Q: The target is a LOB domain-containing protein from the plant group Pentapetalae, and the chain used may be only one domain of it. The binder is a 90-residue minibinder. What are the two starting sequences?

Target sequence: MTRCAACKYLRRRCASDCIFSPYFPPNNPQRFACVHRIYGASNIGKMLQQLPVHRRAEAADCLYYEAQCRMKDPVYGCVGLITLLHQEIHDAQSQLAKAQAEIAFLNASSAQEEPPQQQQQQQHPAIEPAKQGGDPQYYVQQIEATGDGPSALYGPSTATWFC
Starting binder: AEMLIRRLERVVLEKAPDSLAYEILDLARRAYEAEDNAVFWSLIAQADDKLDEMRDKHPNSPYRDNVREISRAADRALLRLIEERLDRNQ

Computed backbone of the complex, before any changes:
């Protein structure tokens, strides 16, 4: 059978219970090569095993993205990404406030003109899909694990770094 | 990576059990010369698949030592190609 990309890279057999196999398909050797370059196979395997199965795919995606960032910026790496995500959140909040103000202005101005075409149904994010791409909940996924105070939540959810 | 590809070529010329070894060599050479990253990674994936096919085809044949030696040379060349590509992209 075809070995996963991790086992092909490591030049070893791919067991049926391989921790990497669901997340590193053999048609994408770059994905594992990148994360291996930054973290090493042992660390990736331990991180995935410590997570519930339903969080592992997301974690692997985050590891791949962070590894790419670190290769392009070894000093700032994921810190640069965090800064960009904060900027994207701020921009989204600004667009929401702008849309809310436009709605209030139109209501106050007795919108005798045609009804505005935008945002009549669902108002929050559709105005401008910034650069967030597919799953924009970079912080939401981390935040779901942060029900408690800051330091107490660090243990279980910090295994998945900022993505 | 050029030197490791030349070593692979020598081993393939001396010990290839079938055409798969030559296909692996050709894929490694093309990966070395690929400028486009998508093309490079596709060629790596294809070479890895051909390596698996060659190993599966000859597990207990009189060529098993030849396959092992070619596989080792190919693995070294492919891993070096990958590392050089990652260095280039950082």

A: LOB domain proteins are plant transcription regulators. Everything here, the structures and the outcomes alike, comes from a structure prediction model, and no experiment has tested any of it.

Q: Where does the starting binder sit, and what holds it there?

A: In the model, binder helices 3 and 4 lie across two kinds of target surface. One is positively charged: target R3, K8, R11 and R37. Binder D48, D49, D52, D75, E83 and D87 all form salt bridges there, and E83 also hydrogen-bonds to target Y9. The other is greasier: binder W41, I44 and A45 rest on target P29, with W41 also reaching Q30 and A33. Binder L79 covers target Y9, while L86 fits among A33, R37 and M71, and Q90 touches M71. One feature looks awkward: binder R55 sits close to target R3, and both are positive.

Q: Take A45E first, in binder helix 3. How does this mutant compare with the starting binder, which is the current lead?

A: Its predicted affinity is lower, so the starting binder remains the lead. A45 is a small side chain resting on target P29. E45 still touches P29 and adds contact with target N27, so the loss isn't for want of contact. A likely reason is that a longer, charged side chain suits the surface of a proline less well than a small nonpolar one.

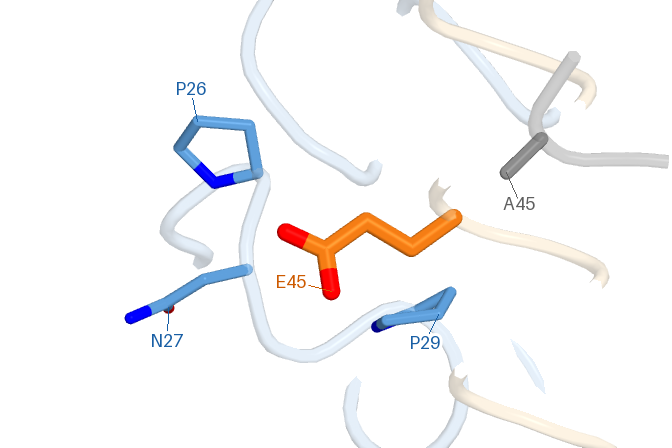
Close-up of A45E near target P26, N27 and P29, with the old side chain in gray, the new one in orange and the target in blue. Here and below, any dashes link polar atoms that lie close in one sampled model; some don't hold up in repeat predictions, and the text doesn't count them.

Q: What about D52S plus D87E, a double mutant with one edit in helix 3 and one in helix 4?

A: Predicted affinity is much lower, and neither edit is kept. In the lead, binder D52 forms salt bridges with target R3 and K8, and binder D87 forms one with target R37. The mutant isn't placed reliably on the target, so its new contacts can't be read. Serine has no charge to offer R3 and K8, which may be the larger loss, but the pair alone can't show which edit is responsible.

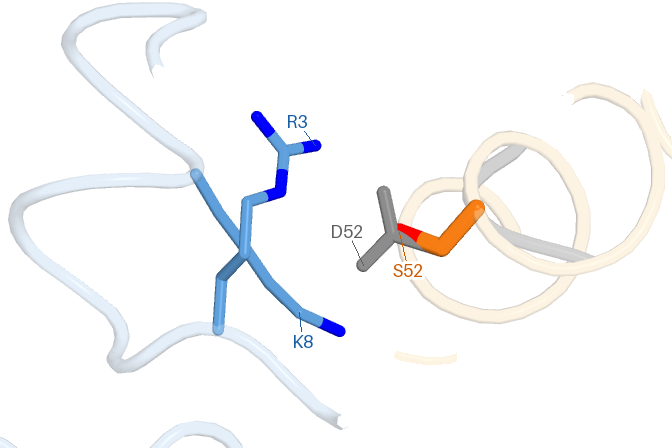
Close-up of D52S, with the mutant laid onto the earlier design's pose, beside target R3 and K8.

Q: And L86I plus D87E, two neighbors in helix 4?

A: This pair also comes out with much lower predicted affinity, and the lead is unchanged. The contacts hardly explain it: I86 touches the same target residues as L86 did, A33, R37 and M71, and E87 keeps the salt bridge with target R37. Isoleucine is as greasy as leucine but branches differently, so a poorer fit is possible. With two edits made together, that remains a guess.

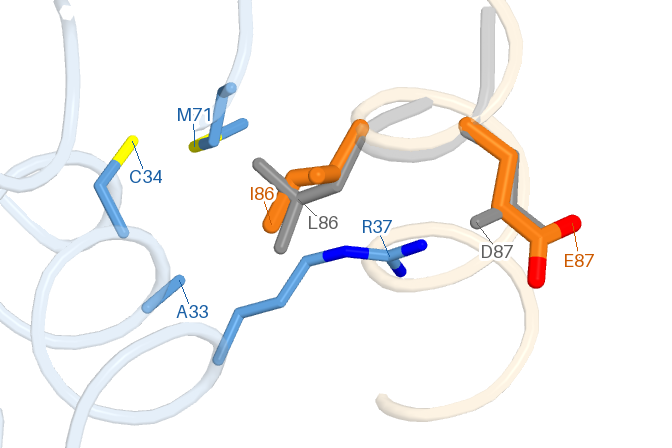
Close-up of L86I and D87E, with the old binder laid onto the new pose, near target A33, C34, R37 and M71.

Q: Now D87Q by itself. What does that mutant do?

A: It lowers predicted affinity, and D87 stays in the lead. D87 pairs its negative charge with target R37. Q87 is neutral and only grazes that arginine. Nearby, binder E83 also loses its hydrogen bond to target Y9 and its salt bridge with R37. The simplest inference is that R37 wants a negative partner, which glutamine can't be.

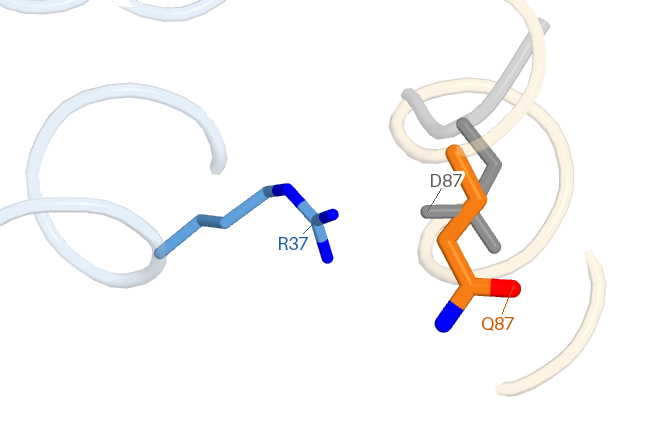
Close-up of D87Q beside target R37.

Q: Position 52 again, this time with D52I alone?

A: Predicted affinity falls far below the lead's, and the edit is dropped. D52 bridges to target R3 and K8, while the isoleucine mutant has no dependable placement on the target. A greasy side chain can't answer two positive charges, which probably accounts for much of the drop. Because this edit stands alone, the loss belongs to position 52.

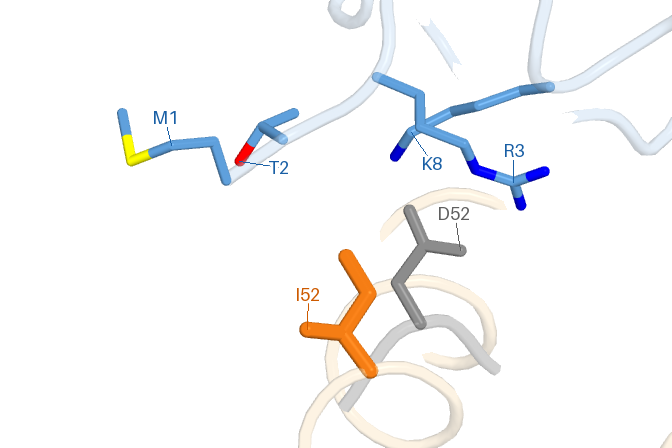
Close-up of D52I, with the mutant laid onto the earlier design's pose, near target M1, T2, R3 and K8.

Q: Next is A38P plus L79N, one edit in helix 3 and the other in helix 4. How does the pair fare?

A: Predicted affinity is higher, and this double mutant becomes the current lead. Position 38 has no steady target contact before or after. At 79, leucine lies against target Y9; asparagine keeps that contact and its side chain adds a hydrogen bond to the backbone of Y9. That bond is a plausible source of gain, though A38P could contribute through the binder's own shape, and the two edits aren't separated. Binder R76 also ends up close to target R11, positive beside positive, which is unlikely to help.

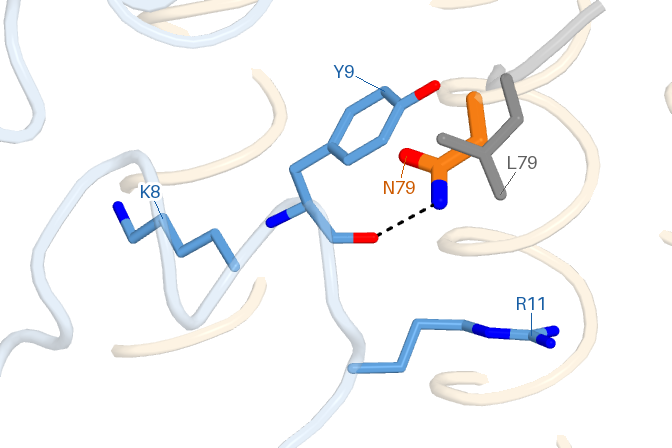
Close-up of L79N near target K8, Y9 and R11.

Q: Onto that lead goes D48Q, in helix 3. What happens?

A: Predicted affinity is higher again, and D48Q is carried forward. D48 starts out bridging to target R11, but in the current lead it only rests against target K8, and Q48 does the same. The contacts therefore don't explain the gain. One possibility is that a neutral side chain eases the crowding of negative charge beside binder D49 and D52.

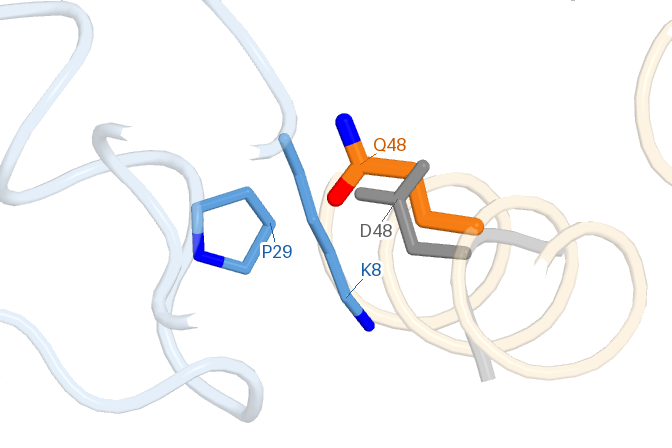
Close-up of D48Q near target K8 and P29.

Q: How about R29K, in helix 2?

A: Predicted affinity is about the same, so the lead keeps R29. Neither side chain has a steady contact with the target, and both are positively charged. A swap this mild, away from the interface, gives little reason to expect a change.

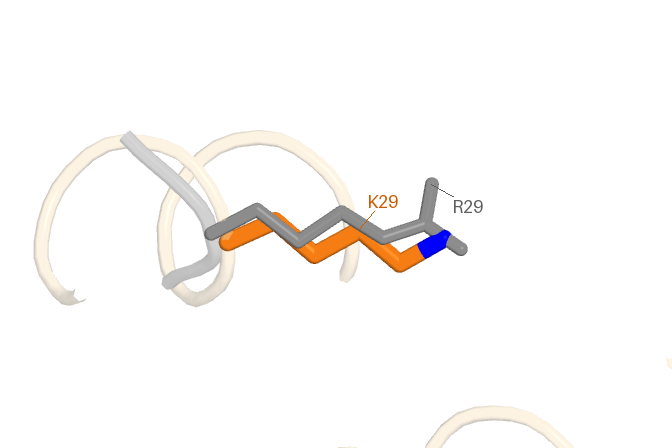
Close-up of R29K, with no target residue close enough to be drawn.

Q: And Q90G, at the very end of the binder chain?

A: It makes no real difference to predicted affinity, and Q90 stays. In the current lead, Q90 makes only light contact with target R37 and M71. G90, having no side chain, still brushes M71. Little is there to lose, which fits the flat result.

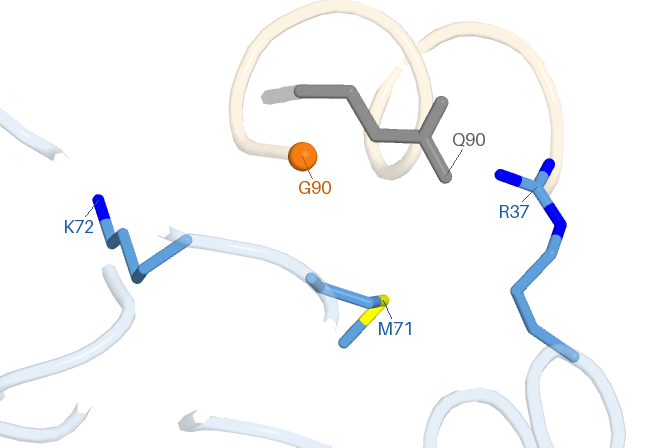
Close-up of Q90G near target R37, M71 and K72.

Q: L13G plus N37D puts one edit in helix 1 and one in helix 3. Does the mutant differ from the lead?

A: Hardly: predicted affinity is essentially unchanged, and neither edit is adopted. Neither position has a steady target contact, before or after, so a flat result is unsurprising. It doesn't make L13G harmless, since glycine tends to loosen helices, and predicted affinity needn't reveal a less stable fold.

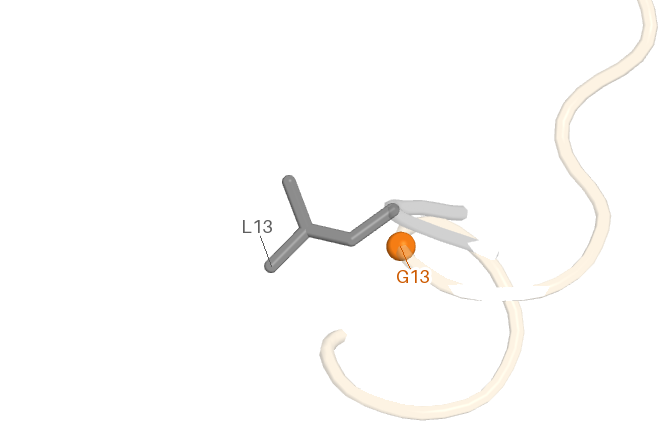
Close-up of L13G, with no target residue close enough to be drawn.

Q: Back to position 86, with L86W alone. What does the larger side chain do?

A: Predicted affinity is much lower, and L86 remains. Leucine sits against target A33, R37 and M71. Tryptophan touches all of those and also Q30 and C34, yet the mutant does far worse. More contact isn't better contact here. Tryptophan is probably too bulky for a place that leucine fills well.

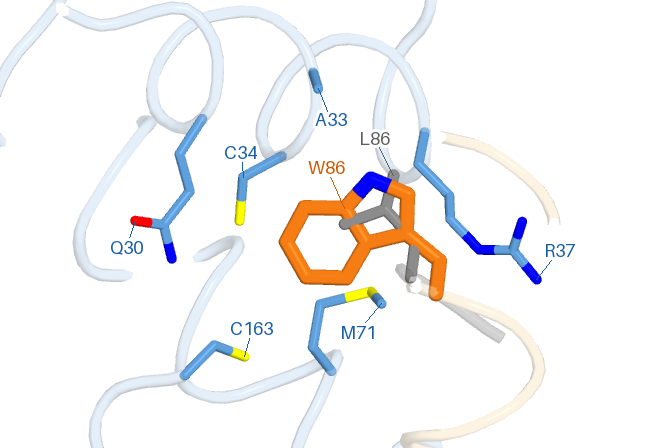
Close-up of L86W near target Q30, A33, C34, R37, M71 and C163.

Q: And L86E, at the same position?

A: Again the predicted affinity is much lower, and the lead doesn't change. E86 keeps the contacts with target A33, R37 and M71, and its side chain gains a hydrogen bond to the backbone of target C34. Meanwhile binder E83 loses both its hydrogen bond to target Y9 and its salt bridge with R37. A charged group is likely a poor match for greasy A33 and M71, and the new bond doesn't make up for it.

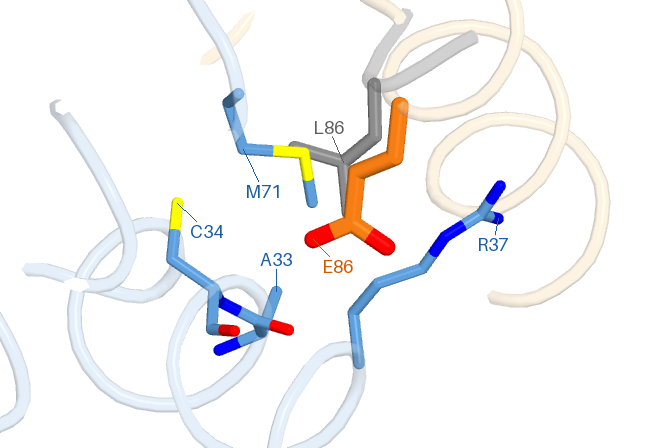
Close-up of L86E near target A33, C34, R37 and M71.

Q: Then R76E plus D87E, both in helix 4. Does reversing the charge at 76 show up?

A: Not visibly, as predicted affinity is about the same, and the lead keeps R76 and D87. R76 sits near target R11, like charge beside like. E76 removes that clash but only grazes R11. At 87, the salt bridge with target R37 weakens to a light touch. A small gain at one site could be hiding a small loss at the other, and the pair can't settle it.

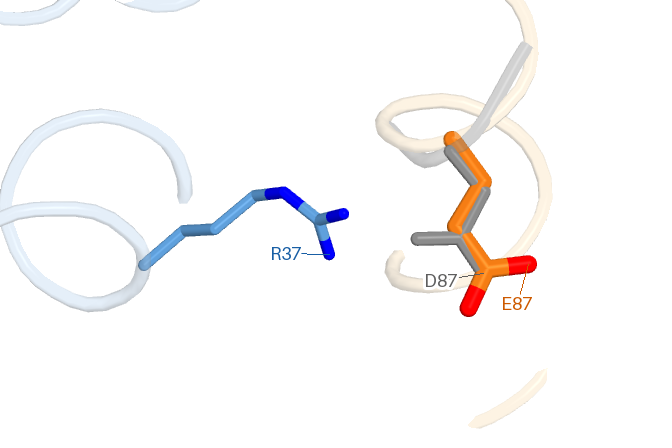
Close-up of D87E beside target R37.

Q: What does D75L do, also in helix 4?

A: It lowers predicted affinity, so D75 stays. Aspartate and leucine both rest against target R11, but the binder shifts on the target and R76 moves away from R11. Leucine takes away a negative charge beside a positive arginine, which is a reasonable explanation for the loss, though the shifted pose may matter too.

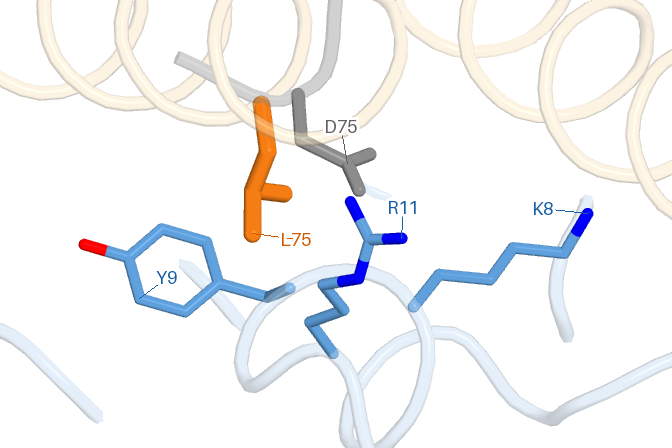
Close-up of D75L near target K8, Y9 and R11.

Q: And N37D plus D87E?

A: Predicted affinity barely moves, and the lead stands. Position 37 has no steady target contact either way. E87 only lightly touches target R37, where D87 forms a salt bridge, and binder E83 loses its own bridge to R37. Those losses would suggest a drop, so the contacts don't explain why the result is level.

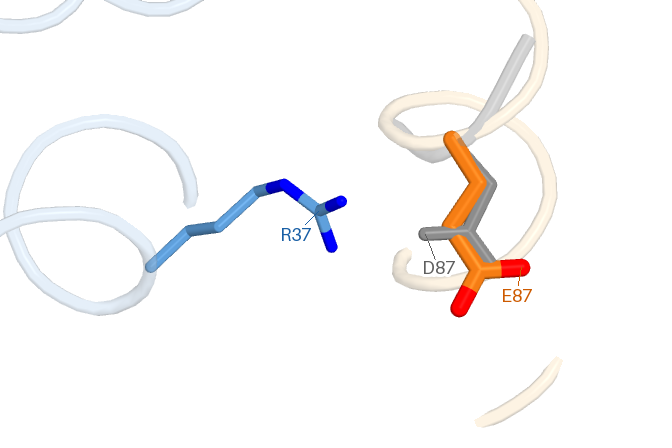
Close-up of D87E, from the mutant that also carries N37D, beside target R37.

Q: Now Q48E, which puts a negative charge back at position 48?

A: Predicted affinity is lower, and Q48 is kept. E48 still rests on target K8 and gains a salt bridge with target R11, yet the mutant loses ground. As with D48Q, the neutral side chain is favored, which again fits the idea that this stretch of helix 3 already carries enough negative charge.

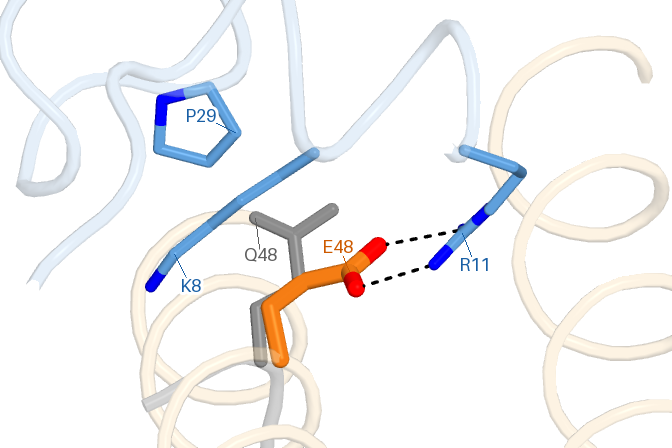
Close-up of Q48E near target K8, R11 and P29.

Q: Which design is best overall, and how does it hold the target?

A: The best is the lead carrying A38P, L79N and D48Q, and its predicted affinity is much higher than the starting binder's. The model places it confidently. Binder D49 and D52 bridge to target K8, with D52 also reaching R3, while E83 and D87 bridge to R37. N79 and E83 hydrogen-bond to Y9, and D56 to the backbone of M1. W41, I44, A45 and L86 cover the greasier surface.

Final binder: AEMLIRRLERVVLEKAPDSLAYEILDLARRAYEAEDNPVFWSLIAQAQDKLDEMRDKHPNSPYRDNVREISRAADRALNRLIEERLDRNQ

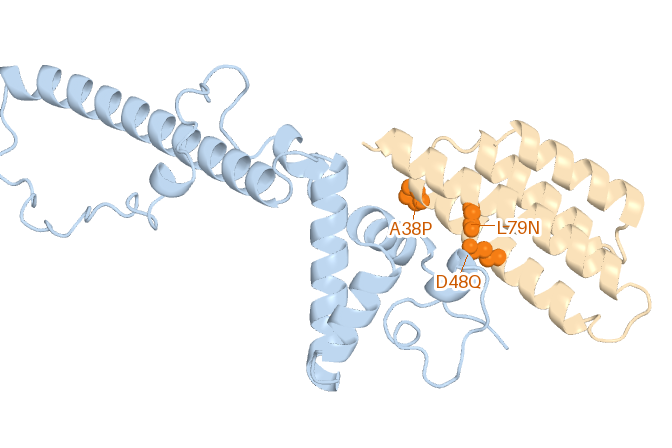
The whole final complex, with the target in pale blue, the binder in pale orange, and the side chains that differ from the start as orange spheres.

Q: What, then, does this target want from a binder?

A: The predictions favor negative side chains facing its positive residues, but only at the right positions. D52, facing R3 and K8, is the clearest case: isoleucine alone is very costly there, and serine fails in a pair. D75 beside R11 is preferred to leucine. At 87, facing R37, aspartate is preferred to neutral glutamine; glutamate appears only in pairs, two of them level with the lead and two far below it, so its own effect is unsettled. Position 48 is the exception, with glutamine favored over both acids.

Position 86 calls for leucine. Tryptophan and glutamate are both far worse there, and isoleucine fares badly in a pair. Position 45, on P29, favors small alanine over glutamate. Asparagine at 79 looks promising against Y9, although its gain is shared with A38P.

W41, I44, D49 and E83 also appear to carry the interface, but no edit tests them, so keeping them is the cautious choice. What to avoid is removing charge at 52, changing the size or polarity of 86, and counting contacts as if each one added affinity: several mutants gain contacts and still come out worse.